Target, the DUF3828 domain-containing protein from Chromobacteriaceae: MMNASIPLLCLALAAPIASAAGAPQAMLENYLAKDAAGMRLQEYPAARYFANYQDEPGWDMVTLITGYGVQPQQCGPRRCEFVVRYQLDPTRPSDEQAKPHPKGGEEKARYVVVKQGGGWKIDSGSMREPHVKRGALR

Starting antibody Fv, numbered sequentially along each chain: VH: QVQLQQSGTELKKPGASVKISCKATGYTIKRSAMEWIKQRPGHGLEWIGEIKPRRGKINYNENFKGKATFTANTSSNTVYMQLSSLTSEDSAVYYCARGIPLLGFQYWGQGTLVTVSA VL: DIVMTQSQKFMSTSVGDRVSVTCKASQNIYELFAWYQEKPGQSPKTLIYSAANRSSGVPDRFTGSASGTDFTLTITNVQSEDLAEYFCQQYYSGRKTFGGGTKLEIK

Structure prediction before any mutation:
Amino acid sequence: MMNASIPLLCLALAAPIASAAGAPQAMLENYLAKDAAGMRLQEYPAARYFANYQDEPGWDMVTLITGYGVQPQQCGPRRCEFVVRYQLDPTRPSDEQAKPHPKGGEEKARYVVVKQGGGWKIDSGSMREPHVKRGALR
Amino acid sequence: QVQLQQSGTELKKPGASVKISCKATGYTIKRSAMEWIKQRPGHGLEWIGEIKPRRGKINYNENFKGKATFTANTSSNTVYMQLSSLTSEDSAVYYCARGIPLLGFQYWGQGTLVTVSA
Amino acid sequence: DIVMTQSQKFMSTSVGDRVSVTCKASQNIYELFAWYQEKPGQSPKTLIYSAANRSSGVPDRFTGSASGTDFTLTITNVQSEDLAEYFCQQYYSGRKTFGGGTKLEIK
């Protein structure tokens, strides 16, 4: 990327980048890490992460994951979009009313992050059920 | 602090009904399921069923269909269990408990003794 | 139904001992399994969830473990206040089921 005299191939791809990948992505990744650790099962400091959030809507199930990746999409000065790719844990949750997840499958989730009050917050329309790593509960 | 406070001891005659309340404090009942458990001496713990107040979904143990009826009042943060057509077999301590996915039953009420005698 | 079997209904031990309470599931329930303690005159208290995780406030001397469908609650350095009945439970299926219980006497 930075050494343009030779590769030019690798670089044309990465750069810009990433004001989207900066503060708004860091905030989203912090939320995702806390969610994966089970924060919402034991406590939920919703106002810290979500814009205009009034109440925890509740959930009927949780989704077990083994990992996730964050991919920036469209980013502007006040709004960034991300796709989060969750790797699903094949172990089902205990709630038999939950639909089965494909074994070893992937779930894509769109997150919108907006600038609010001098910081970045997740748009409340991006709220989902908890996505938790099984080992993190230990 | 999450607490589940149940209504007090009930003395009933056969054929009557009883309604047990379970009032939650420290969280909103829409967040998770409320479980009901029966305990008779010599019979251990028996799961009666659960209610998910958010959407009013109920799952009864087949053995208690027609015996137990669950309701919830989200504005008072309280769930209820009614037992109908009481017999001596219904004499037991009844518990409510908060069921949280993956975490089992983390919080239990203090229990309600129901005694059915002629 | 998933049957949870606690083969010993009574166990006797002494302060300072190590004791193990066992429970066998009739099928694979993965780790969706709990241990409850019921002391005389008290409501049940959750000791272990997800087979091996201690609930808040539970002493380190209580340890849960699993091998296949065999689940074990181990109590080390048994104390007199551990006099209780211990129940296992599966919450893998929608119809939750409990073991028959194991009464632990401290002598």
């Amino acid at each position: 990327m930075m050494n343009a005299s030779i590769p030019l191939l690798c670089l044309a791809l990465a750069a810009p980048i990433a004001s989207a990948a900066g503060a708004p992505q860091a905030m989203l990744e912090n939320y995702l890490a806390k969610d994966a650790a089970g924060m919402r099962l034991q406590e939920y400091p919703a106002a810290r992460y979500f814009a205009n959030y009034q109440d925890e809507p509740g959930w009927d199930m949780v989704t077990l994951i083994t990992g996730y990746g964050v991919q920036p999409q469209q980013c502007g000065p006040r709004r960034c979009e991300f796709v989060v790719r969750y790797q699903l844990d094949p172990t089902r949750p205990s709630d038999e009313q939950a639909k089965p997840h494909p074994k070893g499958g992937e779930e894509k989730a769109r997150y919108v992050v907006v600038k609010q009050g001098g910081g970045w917050k997740i748009d409340s329309g991006s709220m989902r059920e908890p996505h938790v790593k099984r080992g993190a509960l230990r | 602090q999450v607490q589940l406070q149940q209504s007090g001891t009930e003395l009933k005659k056969p054929g009557a009904s009883v309604k047990i309340s379970c009032k939650a404090t420290g969280y909103t009942i829409k967040r998770s399921a409320m479980e009901w458990i029966k305990q008779r001496p010599g019979h251990g713990l028996e799961w009666i069923g659960e209610i998910k107040p958010r959407r009013g979904k109920i799952n009864y143990n087949e053995n208690f269909k027609g015996k137990a009826t669950f309701t919830a009042n989200t504005s008072s943060n309280t769930v209820y269990m009614q037992l109908s057509s009481l017999t001596s077999e219904d004499s037991a301590v009844y518990y409510c408990a908060r069921g949280i996915p993956l975490l089992g039953f983390q919080y239990w009420g203090q229990g309600t003794l129901v005694t059915v005698s002629a | 139904d998933i049957v949870m079997t606690q083969s010993q209904k009574f166990m006797s031990t002494s302060v300072g001992d190590r004791v193990s309470v066992t429970c066998k599931a009739s099928q694979n329930i993965y780790e969706l399994f709990a241990w409850y303690q019921e002391k005389p005159g008290q409501s049940p208290k959750t000791l272990i969830y997800s087979a091996a995780n201690r609930s808040s406030g539970v002493p380190d001397r209580f340890t849960g473990s699993a091998s296949g469908t065999d689940f074990t609650l181990t109590i080390t350095n048994v104390q007199s206040e551990d006099l209780a009945e211990y129940f296992c439970q599966q919450y893998y299926s929608g119809r939750k089921t409990f073991g028959g219980g194991t009464k632990l006497e401290i002598k």

All structures and binding effects here are computational predictions, not experimental measurements.

## Mutant 1

Heavy-chain I100->V with light-chain E31->D is predicted to bind worse than the parent, here the starting design. In the parent, I100 in CDR-H3 grazes target L41, and E31 in CDR-L1 forms a salt bridge with target R138. Both mutations keep the chemistry but remove a carbon, so lost reach is a plausible cause. The mutant has no reliable pose in which to check this.

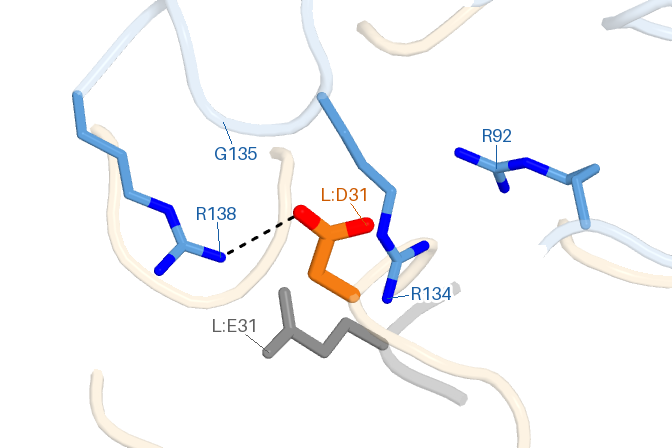
Light-chain E31->D near target R92, R134, G135 and R138, with the old side chain gray, the new one orange and the target blue. In every panel, a dashed line is a polar contact in that particular model; some don't hold up in repeat predictions, and the text doesn't count them.

## Mutant 2

Heavy-chain L103->V with light-chain G94->E is predicted to make a poorer binder. L103 in CDR-H3 lies against target L41 and L137, which the shorter valine may struggle to reach. G94 in CDR-L3 brushes target E96, so glutamate could bring like charges together. The model cannot place this mutant confidently, and either mutation could be responsible.

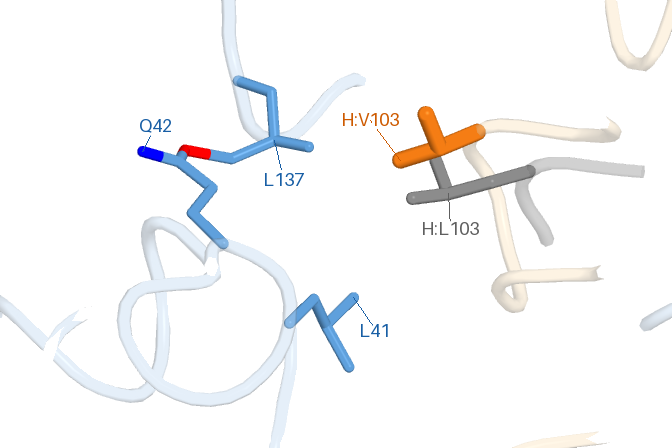
Heavy-chain L103->V near target L41, Q42 and L137.

## Mutant 3

For heavy-chain R31->F with light-chain R95->Y, the computed verdict is a large loss. R31 in CDR-H1 hydrogen-bonds to the backbone of target R40 and rests against target E56. Phenylalanine cannot donate that bond, and its rigid ring may fit poorly. R95 in CDR-L3 has no lasting target contact, and with no dependable pose for the mutant, its role is unclear.

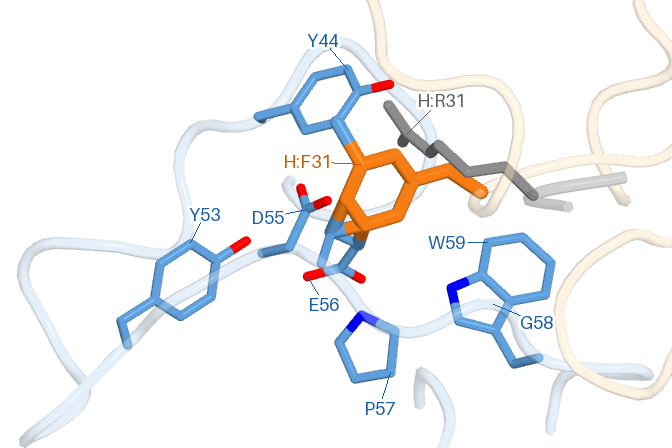
Heavy-chain R31->F near target Y44, Y53 and the D55 to W59 stretch.

## Mutant 4

Heavy-chain P101->R with light-chain G94->V gives a large loss in predicted affinity. P101 in CDR-H3 sits against target V62, and arginine puts a long, charged side chain at this nonpolar contact. Valine adds bulk near target E96 and restricts a backbone that glycine leaves flexible. These explanations remain inferences, since no convincing pose emerges.

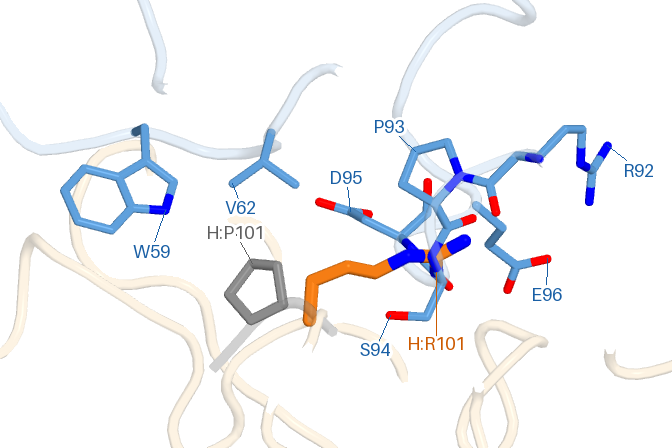
Heavy-chain P101->R laid onto the parent's pose, near target W59, V62 and R92 to E96.

## Mutant 5

Heavy-chain R31->E with heavy-chain K57->E is predicted to bind far worse than the parent. Glutamate at 31 cannot donate arginine's hydrogen bond to the target R40 backbone, and it puts negative charge beside target E56. K57 in CDR-H2 makes no persistent contact, but the two charge reversals together may repel the target's acidic loop around E56 and D60. The mutant's placement is uncertain.

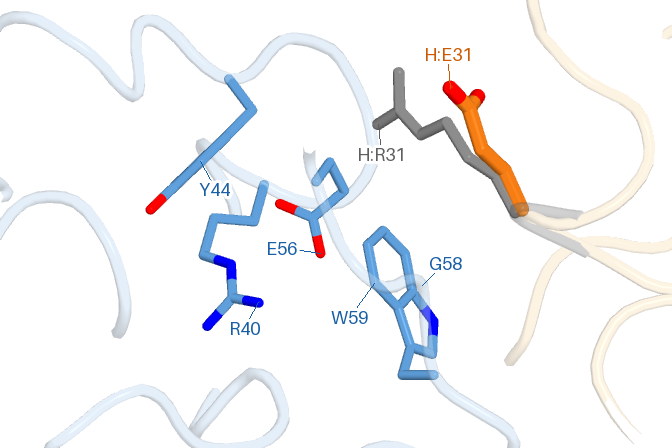
Heavy-chain R31->E laid onto the parent's pose, near target R40, Y44, E56, G58 and W59.

## Mutant 6

Heavy-chain L103->V with light-chain G94->W is expected to leave a poorer binder. Valine again shortens the side chain that meets target L41 and L137, while tryptophan may crowd target E96. No trustworthy pose results. It is tempting to blame the valine shared with mutant 2, but both mutants also lose the glycine.

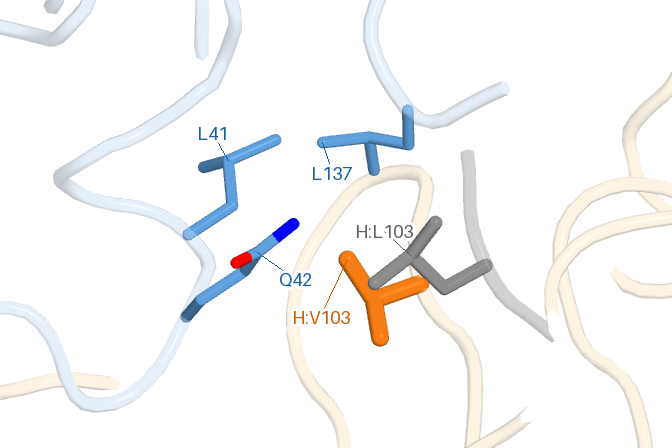
Heavy-chain L103->V near target L41, Q42 and L137.

## Mutant 7

For heavy-chain K57->Q with light-chain Y92->D, the computed verdict is a gain. Y92 in CDR-L3 only skims target P93 and S94, whereas D92 hydrogen-bonds to S94 through both backbone and side chain. A small acceptor seems to suit this polar loop. Q57 lightly touches target E96, where the lysine had no stable contact.

Elsewhere, heavy-chain K52 settles against target Q97, and heavy-chain E50 comes close to the like charge of target E96. Heavy-chain R54 loses its bond to the target P57 backbone, and light-chain E31 loses its salt bridge to target R138. The gain belongs to the pair of mutations, and this mutant becomes the parent.

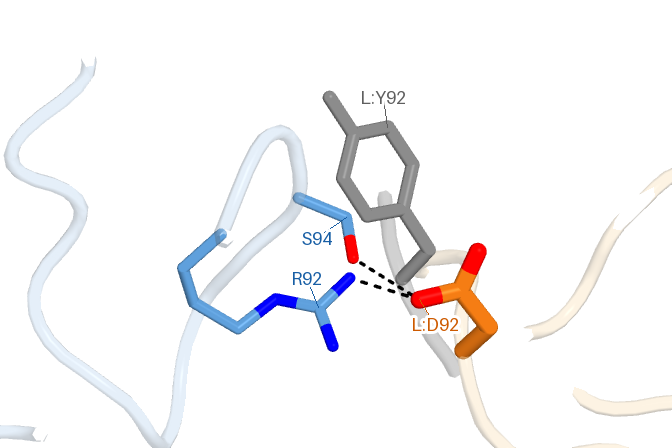
Light-chain Y92->D near target R92 and S94.

## Mutant 8

Heavy-chain R31->K with heavy-chain P101->A leaves predicted affinity about unchanged. K31 trades arginine's contact with target E56 for a salt bridge to target E43. Proline packs against target W59, V62 and Q97, but the smaller alanine only brushes these and L41. Light-chain D92 also loses its side-chain bond to target S94. The new salt bridge may offset the looser packing, and the parent is kept.

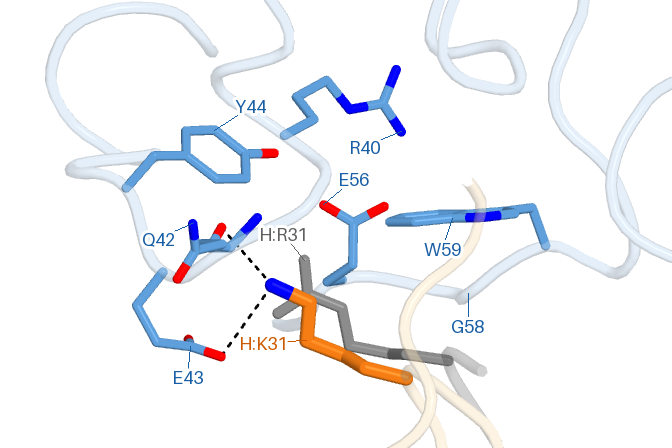
Heavy-chain R31->K near target R40, Q42, E43, Y44, E56, G58 and W59.

## Mutant 9

Heavy-chain I100->F with light-chain Y49->E is predicted to bind far worse. In the current parent, I100 is seated against target L41, where an aromatic ring may not fit. Y49, a framework residue, lightly contacts target Q42 and R138. Glutamate could in principle pair with that arginine, but it gives up the ring's broad surface. Without a credible pose, neither effect can be traced.

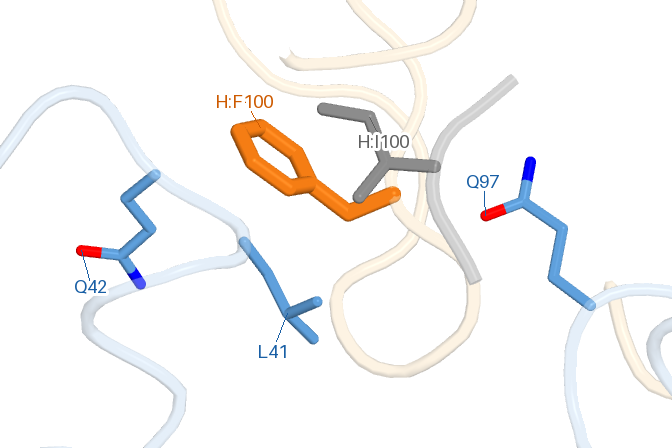
Heavy-chain I100->F near target L41, Q42 and Q97.

## Mutant 10

Heavy-chain I100->T with heavy-chain L103->F is expected to make a much poorer binder. Both residues contact target L41, and L103 also meets target Q42 and L137. Threonine brings a hydroxyl to this largely hydrophobic patch, while phenylalanine adds rigid bulk. The model finds no settled pose. Smaller and larger replacements at both positions now appear in weaker mutants, suggesting a close fit, though none is tested alone.

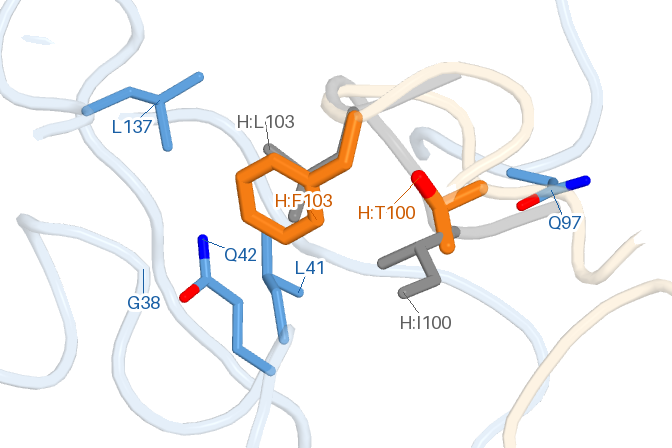
Heavy-chain L103->F and I100->T laid onto the parent's pose, near target G38, L41, Q42, Q97 and L137.

## Mutant 11

For heavy-chain L102->I with light-chain N53->W, the computed verdict is a loss. L102 in CDR-H3 nestles against target L64, V132 and L137. Isoleucine, which branches nearer the backbone, keeps the first two but trades L137 for L41. W53 in CDR-L2 lies across target G135, L137 and R138, giving up asparagine's hydrogen bond to the L137 backbone. Heavy-chain V2 also gains contact with target E43. The added packing apparently fails to make up for the original contacts with L137.

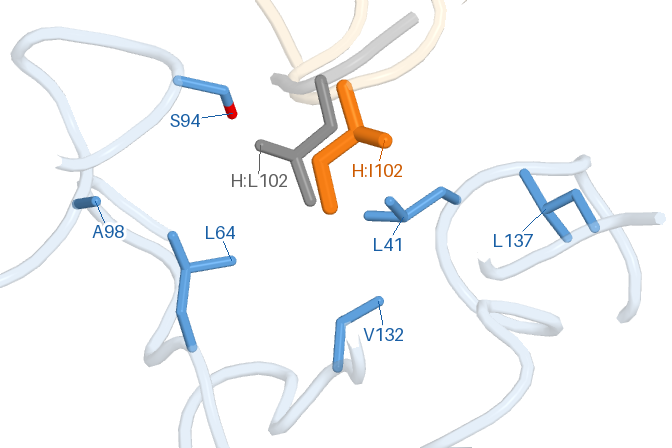
Heavy-chain L102->I near target L41, L64, S94, A98, V132 and L137.

## Mutant 12

Light-chain L32->P with light-chain G94->F gives a large loss in predicted affinity. L32 in CDR-L1 has no consistent target contact, and G94 only grazes target E96, so the parent's contacts explain little. Proline may distort one loop and phenylalanine may crowd the other, but the mutant's pose is too uncertain to tell.

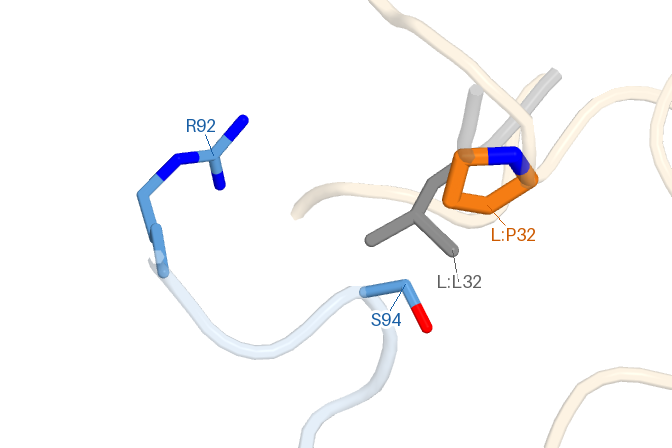
Light-chain L32->P near target R92 and S94.

## Mutant 13

Heavy-chain R31->V with heavy-chain K52->R is predicted to bind better than the parent. V31 keeps the contact with target E56 and adds target W59, so position 31 apparently needs no positive charge. In CDR-H2, R52 leaves lysine's contact with target Q97 to lie against target D60 and E96, hydrogen-bonding to both backbones. Arginine's broad, multi-donor tip is well suited to such bridging.

Nearby, heavy-chain T28 meets target E56, while heavy-chain K30 gains a salt bridge to target D55 and a bond to the E56 backbone. Heavy-chain R55 loses packing against target D60, and light-chain D92 loses its side-chain bond to target S94. Both mutations carry forward into the new parent.

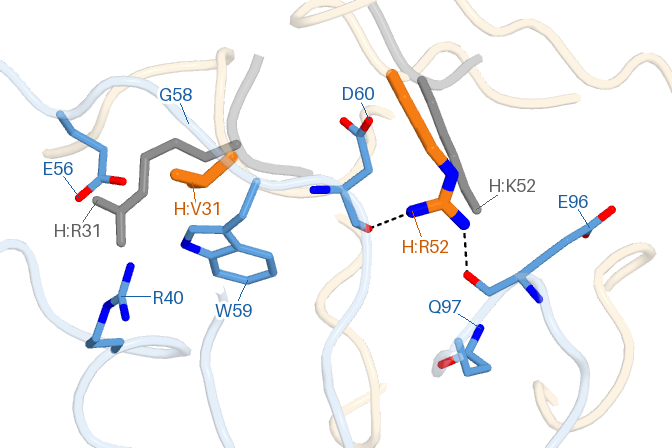
Heavy-chain R31->V and K52->R near target R40, E56, G58, W59, D60, E96 and Q97.

## Mutant 14

Heavy-chain A33->R with heavy-chain R54->N is predicted to make a better binder. A33 in CDR-H1 has no regular contact, whereas R33 reaches target D60 and hydrogen-bonds to the backbones of D60 and E96. Heavy-chain R52 gives up those same bonds and forms a salt bridge with target E96 instead.

In CDR-H2, N54 still rests against target G58 and W59, but loses arginine's salt bridge to D60 and its bonds to the P57 and G58 backbones. Heavy-chain P101 gains target M61, light-chain Y49 hydrogen-bonds to target Q42, and heavy-chain L102 loses target L64. Moving an arginine to where it spans two target loops may outweigh the losses. Both mutations are kept.

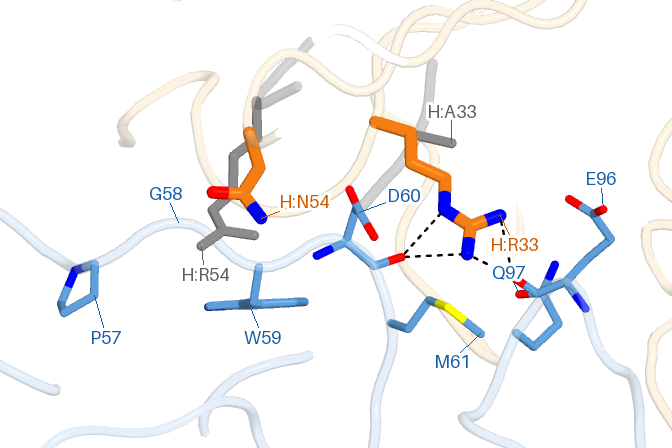
Heavy-chain R54->N and A33->R near target P57 to M61, E96 and Q97.

## What the predictions favor

Mutant 14 is the best design overall, carrying heavy-chain R31->V, A33->R, K52->R, R54->N and K57->Q with light-chain Y92->D. It is predicted to bind far better than the starting design, with moderate confidence in the modelled interface.

Final sequence: VH: QVQLQQSGTELKKPGASVKISCKATGYTIKVSRMEWIKQRPGHGLEWIGEIRPNRGQINYNENFKGKATFTANTSSNTVYMQLSSLTSEDSAVYYCARGIPLLGFQYWGQGTLVTVSA VL: DIVMTQSQKFMSTSVGDRVSVTCKASQNIYELFAWYQEKPGQSPKTLIYSAANRSSGVPDRFTGSASGTDFTLTITNVQSEDLAEYFCQQYDSGRKTFGGGTKLEIK

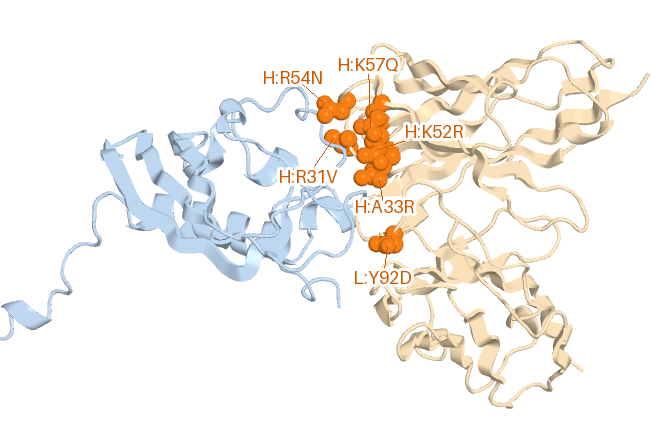
The final complex, with the target pale blue, the binder pale orange and side chains that differ from the start as orange spheres.

Against the hydrophobic surface of target L41, V62 and L137, the predictions favor keeping heavy-chain I100, P101, L102 and L103. Against acidic target D55, D60 and E96, they favor long, basic donors: heavy-chain K30, R33, R52 and R55. Compact heavy-chain V31 and N54 suit the surface around target W59. On the light chain, the favored design uses Y49 and N53 to hydrogen-bond to target Q42 and the L137 backbone, the D92 backbone to bond to target S94, and E31 to pair with target R134.

Because mutations come in pairs, the warnings are tentative. The predictions disfavor reshaping heavy-chain I100, L102 or L103, arginine at heavy-chain 101, and an acidic or aromatic residue at heavy-chain 31. On the light chain, they argue against glutamate at 49, tryptophan at 53, proline at 32 and replacing G94.